Interviewer: This site on perlucin-like protein, from the oyster Crassostrea virginica, poses a mixed chemical problem: a greasy patch, a tyrosine beside an acid, and a polar loop, all close together. How does one small nanobody satisfy all three? Here are the sequences, each numbered straight along its chain.

Target, possibly one domain of the protein: MRTMKTYIAILVGILAIQIAESAQSCKKGWILYDKRCYIFSKSPVPFLDAMSACYDLGAQLLEIRDRFEEKWVDLQCRLRGYTYGVWLGFSDIQTEGQFVSLTDARSVRYANWMAGYPNNLNGAEHCAMYWWSHKGWNDSPCSQKINYACTKPIENNRTC

Starting nanobody: QVKLQESGGGLVQPGGSLRLSCASSVPFSYSTLLGWYRQAPGKQRELVAGILGGFIPGYADSVKGRFTISRDDAKNTVFLQMNSLTTEDTAVYYCNAKDLLLRRREEYWGQGTQVTVSS

Predicted starting complex, target first:
């Protein structure tokens, strides 16, 4: 009797830990990758619209951190049939040719620019994007309509 | 506490023009996303125009070519020039500032200014 109650108490404790870990997952409509939640847009929009949309969701515009995340993002673009790809939350607005995160001002550690890019064509404002059919990054006019992804870390039960 | 104050709203006939101003009590930075939003009665608030640092401004399709957003950082002011107004532009217009830096992730709204386009 006492051994059975102890065994049941251990199993309940293990289940409670698993429930707590699953409550750190993403809410409906978001998908989990590498301890972050992502949502991919249904419609392409200009860069500033993408920045504002992610901000309003309590998230940030996607910033590809490494080649593994990039491969996963590439798959997401392909599965959704995006014409081009997704905006990236990097800019060289403060120093031409030096891209930094727009949300934490850190230098870009991983970059996969296509050959000859960024080129700042015509000296016009250009925004970073991942172009899945070319397997690389491009600087495109910020007014162009391109899909986007928002991302944020897993949250402990704040939004549920 | 940062405050945004809109001015320049009013009554105007169709085809007319208005210039909205939004003064801020603090300087804007490269990480400050400035926007004009509008909300008509019974409708959701919608983004009309946005401007960030040295980026070219963005516009909603419904106002592109008619509206121009600009900023004067020396005066801590953002403007919306509205030309060729129609009755569909009738709304309360709100100034918005978003600090994009995560460590100082703050959002500010003005109180709004009424724009009424009617014959």
């Amino acid at each position: 009797m006492r051994t059975m109650k102890t065994y049941i108490a251990i199993l309940v404790g293990i289940l409670a830990i698993q429930i707590a870990e699953s409550a750190q997952s993403c809410k409906k409509g978001w998908i989990l990758y590498d301890k972050r939640c992502y949502i991919f847009s249904k419609s392409p929009v200009p860069f500033l619209d993408a920045m504002s949309a992610c901000y309003d969701l309590g998230a940030q515009l996607l910033e590809i951190r490494d080649r593994f995340e990039e491969k996963w993002v590439d798959l997401q673009c392909r599965l959704r049939g995006y014409t081009y790809g997704v905006w990236l939350g990097f800019s060289d607005i403060q120093t031409e040719g030096q891209f930094v995160s727009l949300t934490d001002a850190r230098s870009v550690r991983y970059a996969n620019w296509m050959a000859g890019y960024p080129n700042n064509l015509n000296g016009a404002e250009h925004c970073a994007m991942y172009w899945w059919s070319h397997k690389g990054w491009n600087d495109s006019p910020c007014s162009q309509k391109i899909n986007y992804a928002c991302t944020k870390p897993i949250e402990n039960n704040r939004t549920c | 506490q940062v405050k945004l104050q809109e001015s320049g709203g009013g009554l105007v006939q169709p085809g007319g023009s208005l210039r909205l101003s939004c003064a801020s009590s603090v300087p804007f930075s490269y990480s400050t996303l400035l926007g004009w939003y509008r909300q008509a009665p019974g409708k959701q608030r919608e983004l009309v125009a946005g401007i960030l640092g040295g980026f070219i401004p963005g516009y909603a399709d419904s106002v592109k070519g008619r509206f121009t957003i600009s900023r004067d950082d020396a005066k801590n002011t953002v403007f919306l020039q509205m030309n060729s107004l129609t009755t569909e532009d009738t709304a309360v217009y709100y100034c918005n500032a978003k600090d994009l830096l995560l460590r100082r992730r703050e959002e500010y709204w003005g109180q709004g200014t009424q724009v009424t386009v009617s014959s």

Designer: The target's greasy patch includes Phe47, Leu48 and Ile93. Its Tyr55 sits beside Asp56, and its loop runs through Leu102, Thr103, Asp104 and Ala105. In the starting model, the binder's CDR2 covers the patch, while CDR3 handles the tyrosine, the acid and much of the loop. Nothing here has been tested at the bench: the structures and the verdicts on binding are all computed.

Interviewer: Round 1 is I56L, in CDR2. What does the old residue do?

Designer: Binder Ile56 only grazes target Leu48. The replacement ranks better, so it joins the parent sequence. Leu56 now reaches target Phe47, Leu48, Ile93, Glu125, Cys127 and Cys142, although neighboring Phe55 gives up some of its own contacts there. The two side chains are equally greasy and equal in size, so the likely difference is shape: leucine branches farther out and seems to fill the patch better.

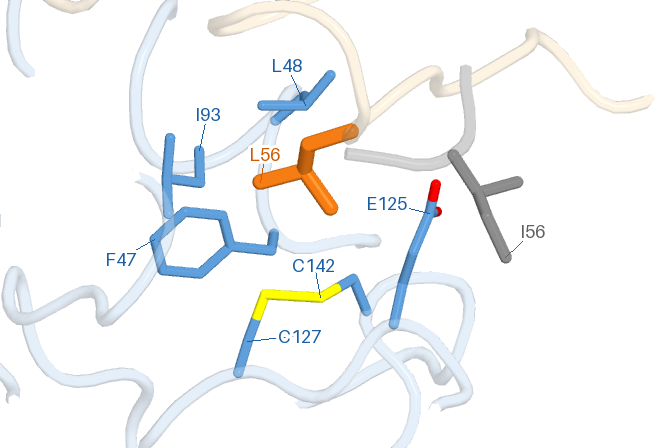
Close-up of I56L, with the old side chain in gray, the new one in orange and target residues Phe47, Leu48, Ile93, Glu125, Cys127 and Cys142 in blue. Throughout, dashed lines are the polar contacts of just the one model drawn; the text follows the consensus of the predictions, so the two can differ.

Interviewer: Round 2 is L100F, in CDR3.

Designer: Binder Leu100 rests against target Met51 and Tyr55. With phenylalanine there, the design outperforms its parent in silico, and the change is kept. Phe100 touches the same two residues, so the gain may come from a larger, aromatic surface against them. Binder Tyr30 also picks up contacts with target Leu102 and Ala105, which may contribute.

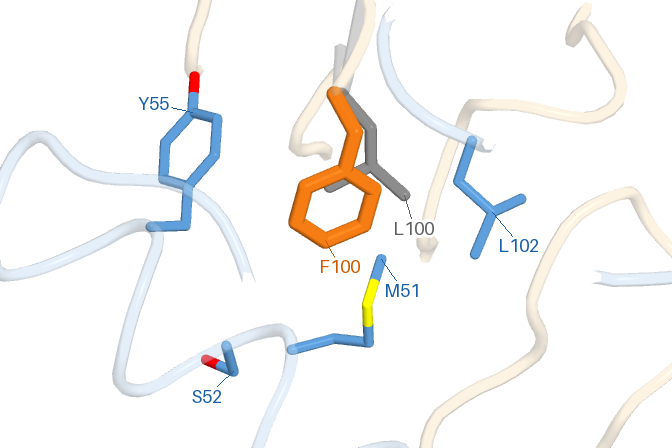
Close-up of L100F beside target Met51, Ser52, Tyr55 and Leu102.

Interviewer: Round 3 is E107I. Isn't a glutamate near Asp56 a liability?

Designer: It looks like one. Binder Glu107 lies against target Tyr55, with its negative charge close to that of Asp56. Yet the calculation strongly disfavors the replacement, and Glu107 stays. Ile107 keeps the tyrosine contact and removes the like charge, while Tyr30 loses its new contacts on the loop. The contacts at position 107 itself don't explain so large a drop.

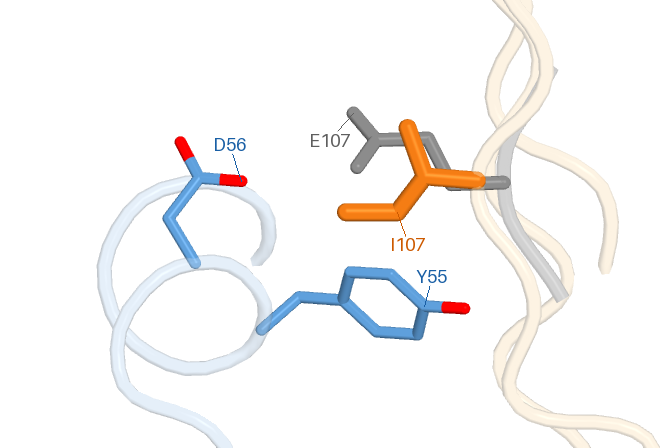
Close-up of E107I near target Tyr55 and Asp56.

Interviewer: Round 4 is K98F, also in CDR3.

Designer: Binder Lys98 touches target Tyr55 and forms a salt bridge with Asp56. The modelled interface deteriorates badly, so the lysine remains. The model can't place this variant reliably, which leaves no new contacts to read. Phenylalanine carries no charge, so losing the partner for Asp56 is the probable cause.

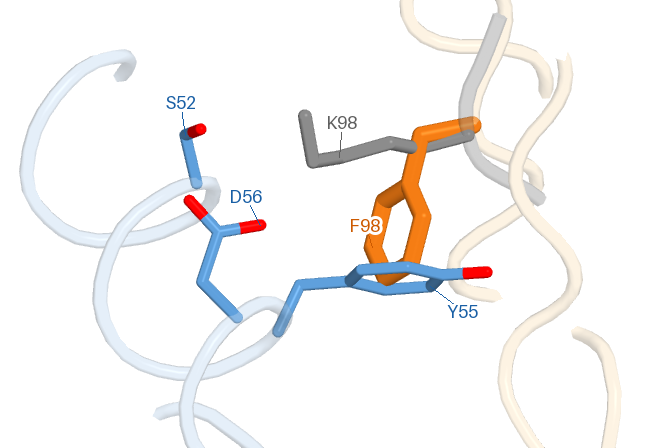
Close-up of K98F, the variant laid onto the earlier design's pose, with target Ser52, Tyr55 and Asp56.

Interviewer: Round 5 is L56I, which returns position 56 to isoleucine, now with Phe100 present.

Designer: In this parent sequence, Leu56 touches target Phe47, Glu125 and Cys142. The reversal ranks far worse and is dropped. Ile56 is back to a slight brush with Leu48, and Tyr30 loses its contacts with Leu102 and Ala105. That fits round 1: the shape of isoleucine seems to suit the patch poorly.

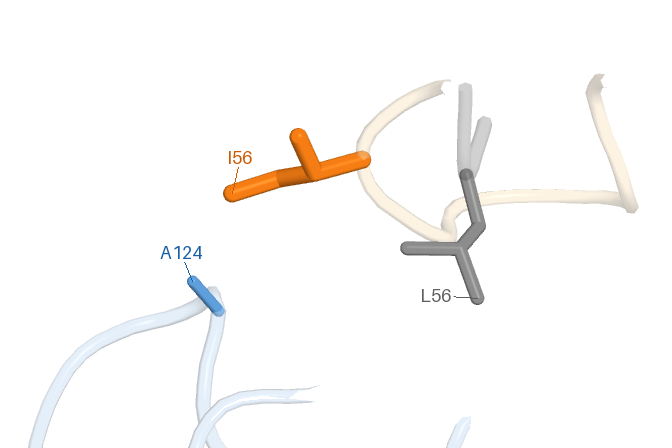
Close-up of L56I, the old binder laid onto the new pose, with target Ala124 drawn.

Interviewer: Round 6 is G58W, at the edge of CDR2.

Designer: Gly58 has no side chain and comes only marginally near target Leu48. The tryptophan version underperforms by a wide margin in silico, so glycine stays. Trp58 does gain contact with target Leu48 and Asp49, but Leu56 lets go of Glu125 and Tyr30 loses a hydrogen bond. Perhaps so bulky a side chain costs more than its added contact returns.

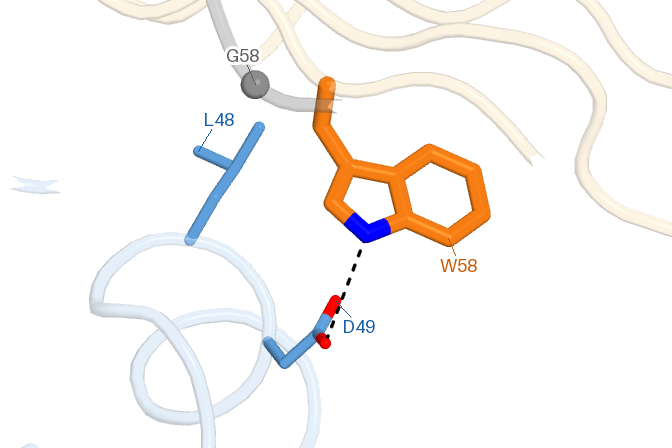
Close-up of G58W with target Leu48 and Asp49.

Interviewer: Round 7 is Y30F, in CDR1, which removes a single hydroxyl group.

Designer: Binder Tyr30 touches target Gln94, Val100, Leu102 and Ala105, and its side chain hydrogen-bonds to the backbone of Ala105. The calculation favors the replacement, and Phe30 enters the parent sequence. It keeps Gln94, Leu102 and Ala105 but loses Val100 and the hydrogen bond. One inference is that burying the polar hydroxyl costs more than its bond repays.

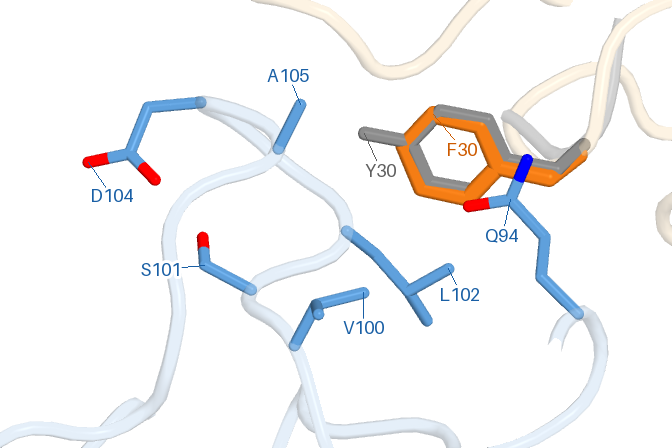
Close-up of Y30F with target Gln94, Val100, Ser101, Leu102, Asp104 and Ala105.

Interviewer: Round 8 is E107I once more, now alongside Phe30.

Designer: Glu107 has the same surroundings as before: target Tyr55 in contact, Asp56 close by. The isoleucine version again ranks far worse, and the glutamate is retained. Ile107 still touches Tyr55, and Ser31 and Lys98 even gain hydrogen bonds to the target. Arg105, however, loses its bond to the backbone of Tyr55. That loss may matter, but the contacts give no full explanation.

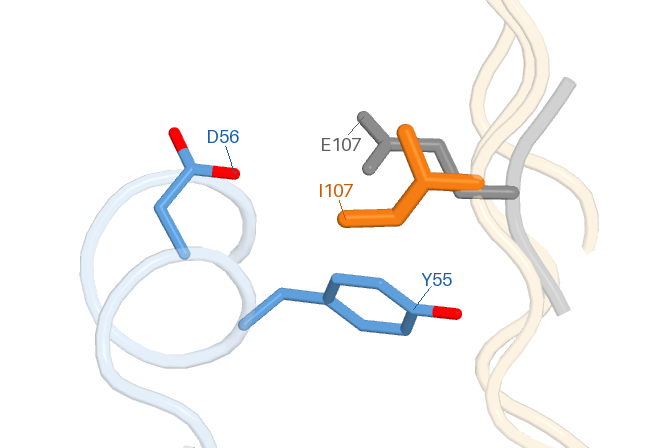
Close-up of E107I in the Phe30 background, with target Tyr55 and Asp56.

Interviewer: Round 9 is L52S, in CDR2.

Designer: Binder Leu52 bridges two regions, touching target Leu48 and Ile93 on the patch and Leu102 on the loop. With serine, the modelled interface deteriorates sharply, and the parent sequence is unchanged. No dependable placement emerges, so there are no new contacts to describe. Serine is small and polar, a poor substitute among three greasy neighbors.

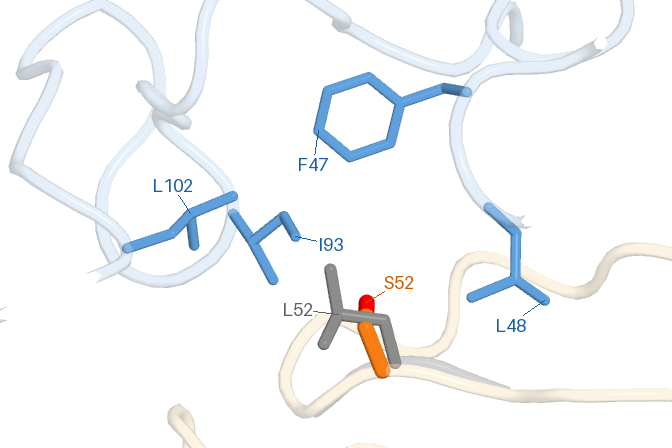
Close-up of L52S with target Phe47, Leu48, Ile93 and Leu102.

Interviewer: Round 10 is S31L, in CDR1. Could more grease help against Leu102?

Designer: Ser31 has only a faint contact with target Leu102. The replacement is heavily disfavored by the calculation, so serine stays. Leu31 does press against Leu102, but Phe30 loses that same residue, and Leu56 loses Ile93 and Cys142. The larger side chain appears to gain its contact at its neighbors' expense.

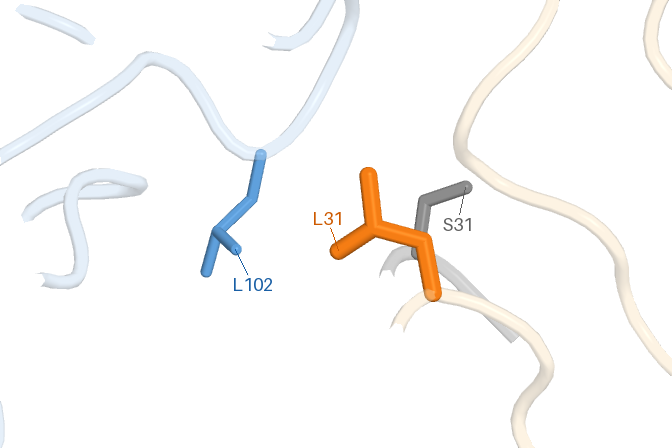
Close-up of S31L with target Leu102.

Interviewer: Round 11 is L101K, in CDR3, which puts a positive charge near Asp104.

Designer: Binder Leu101 lies against target Thr103 and Asp104. The lysine version falls far behind its parent in silico and is discarded. The model offers no trustworthy pose, so whether Lys101 ever meets Asp104 is unknown. The opposite charge evidently doesn't make up for the lost leucine, perhaps because this spot favors a greasy side chain.

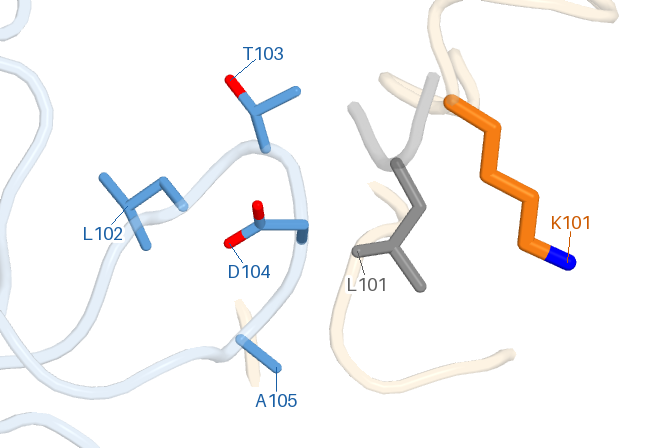
Close-up of L101K with target Leu102, Thr103, Asp104 and Ala105.

Interviewer: Round 12 is E107S, a small polar residue in place of the glutamate.

Designer: Glu107 still touches target Tyr55 near Asp56. Serine ranks far worse, and Glu107 holds its place. Ser107 keeps the tyrosine contact and adds a hydrogen bond from its own backbone to Tyr55, while Arg105 again loses its bond to that residue's backbone. Greasy or polar, both neutral substitutes fail in the prediction, and the contacts don't fully say why.

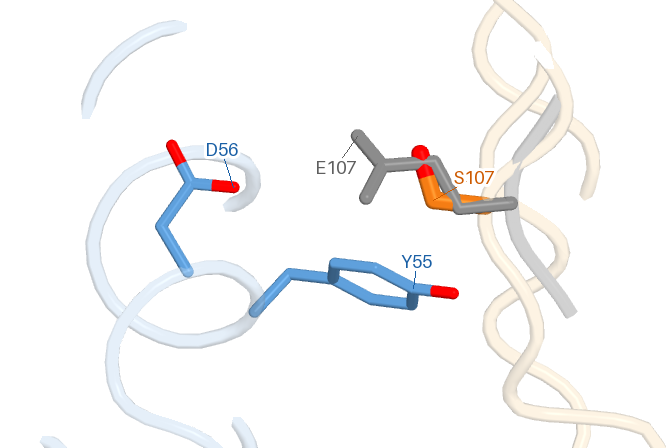
Close-up of E107S with target Tyr55 and Asp56.

Interviewer: Round 13 is R105T, in CDR3.

Designer: The side chain of Arg105 hydrogen-bonds to the target's backbone at Tyr55 and Ala59, and also rests on Tyr55. The calculation comes down hard against threonine, and the arginine is kept. Thr105 makes only slight contact with Tyr55 and Gly58. It is shorter and uncharged, and probably can't replace those bonds, despite new hydrogen bonds from Ser31 and Lys98.

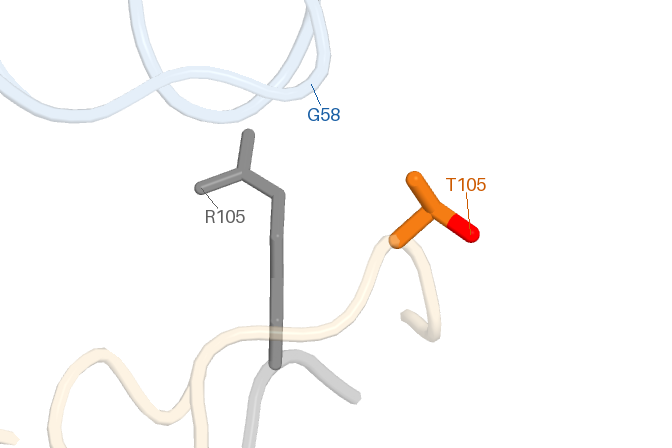
Close-up of R105T, the old binder laid onto the new pose, with target Gly58.

Interviewer: Round 14 is L56I again, this time with Phe30 in place.

Designer: Leu56 now touches target Phe47, Ile93 and Cys142. Isoleucine underperforms badly in silico, so leucine stays. Ile56 retreats to a weak contact with Leu48, and Leu101 loses Thr103. The inference about side-chain shape holds in this background too.

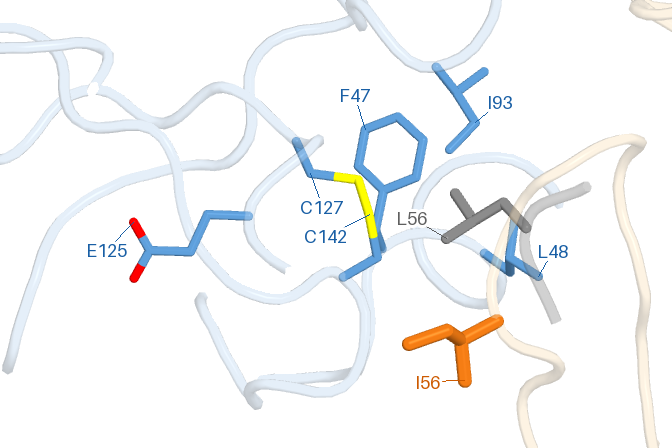
Close-up of L56I in the Phe30 background, with target Phe47, Leu48, Ile93, Glu125, Cys127 and Cys142.

Interviewer: Round 15 is S31R, a long charged residue in CDR1.

Designer: Ser31 still has just its faint contact with target Leu102. With arginine the design ranks far worse, and the parent sequence stands. Arg31 reaches Leu102, but Phe30 loses both Leu102 and Ala105, and Leu101 loses Thr103. As with leucine here, a larger side chain seems to disturb its neighbors.

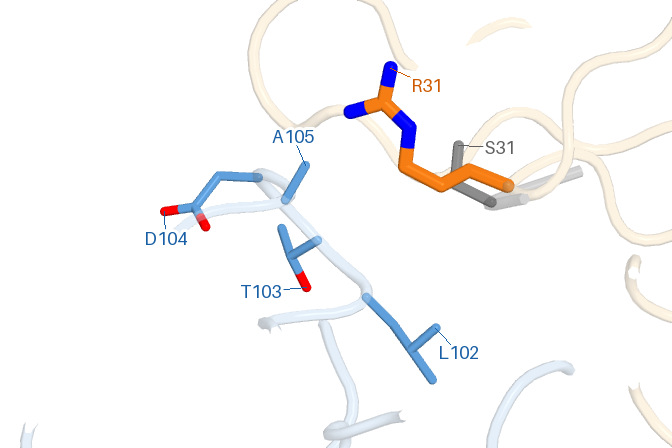
Close-up of S31R with target Leu102, Thr103, Asp104 and Ala105.

Interviewer: So which sequence is the overall best?

Designer: The one carrying I56L, L100F and Y30F. It ranks far better than the starting design, and its interface is modelled with confidence, though real binding remains unknown.

Final nanobody: QVKLQESGGGLVQPGGSLRLSCASSVPFSFSTLLGWYRQAPGKQRELVAGILGGFLPGYADSVKGRFTISRDDAKNTVFLQMNSLTTEDTAVYYCNAKDFLLRRREEYWGQGTQVTVSS

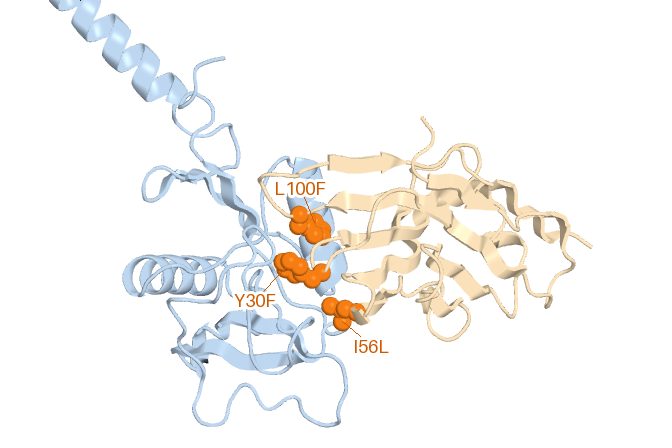
The whole final complex, with the target in pale blue, the binder in pale orange and the side chains that differ from the start as orange spheres.

Interviewer: What does this target want from a binder?

Designer: On the greasy patch, the predictions favor leucine at binder positions 52 and 56. Position 56 is strict about shape, since isoleucine loses there every time. Around target Tyr55 and Asp56, they favor phenylalanine at 100, lysine at 98 to pair with the acid, and arginine at 105 to hold the target's backbone. On the loop, they favor phenylalanine at 30 and leucine at 101.

As for what to avoid, the predictions speak against bulk at 31 and 58, where extra contact doesn't pay, and against a polar serine at 52 or a charged lysine at 101. Keep Glu107 as well, even though its charge looks wrong beside Asp56: isoleucine and serine both rank far worse, for reasons the contacts leave open. Most positions have seen only one or two substitutes, so these are preferences among the residues tried, not fixed rules.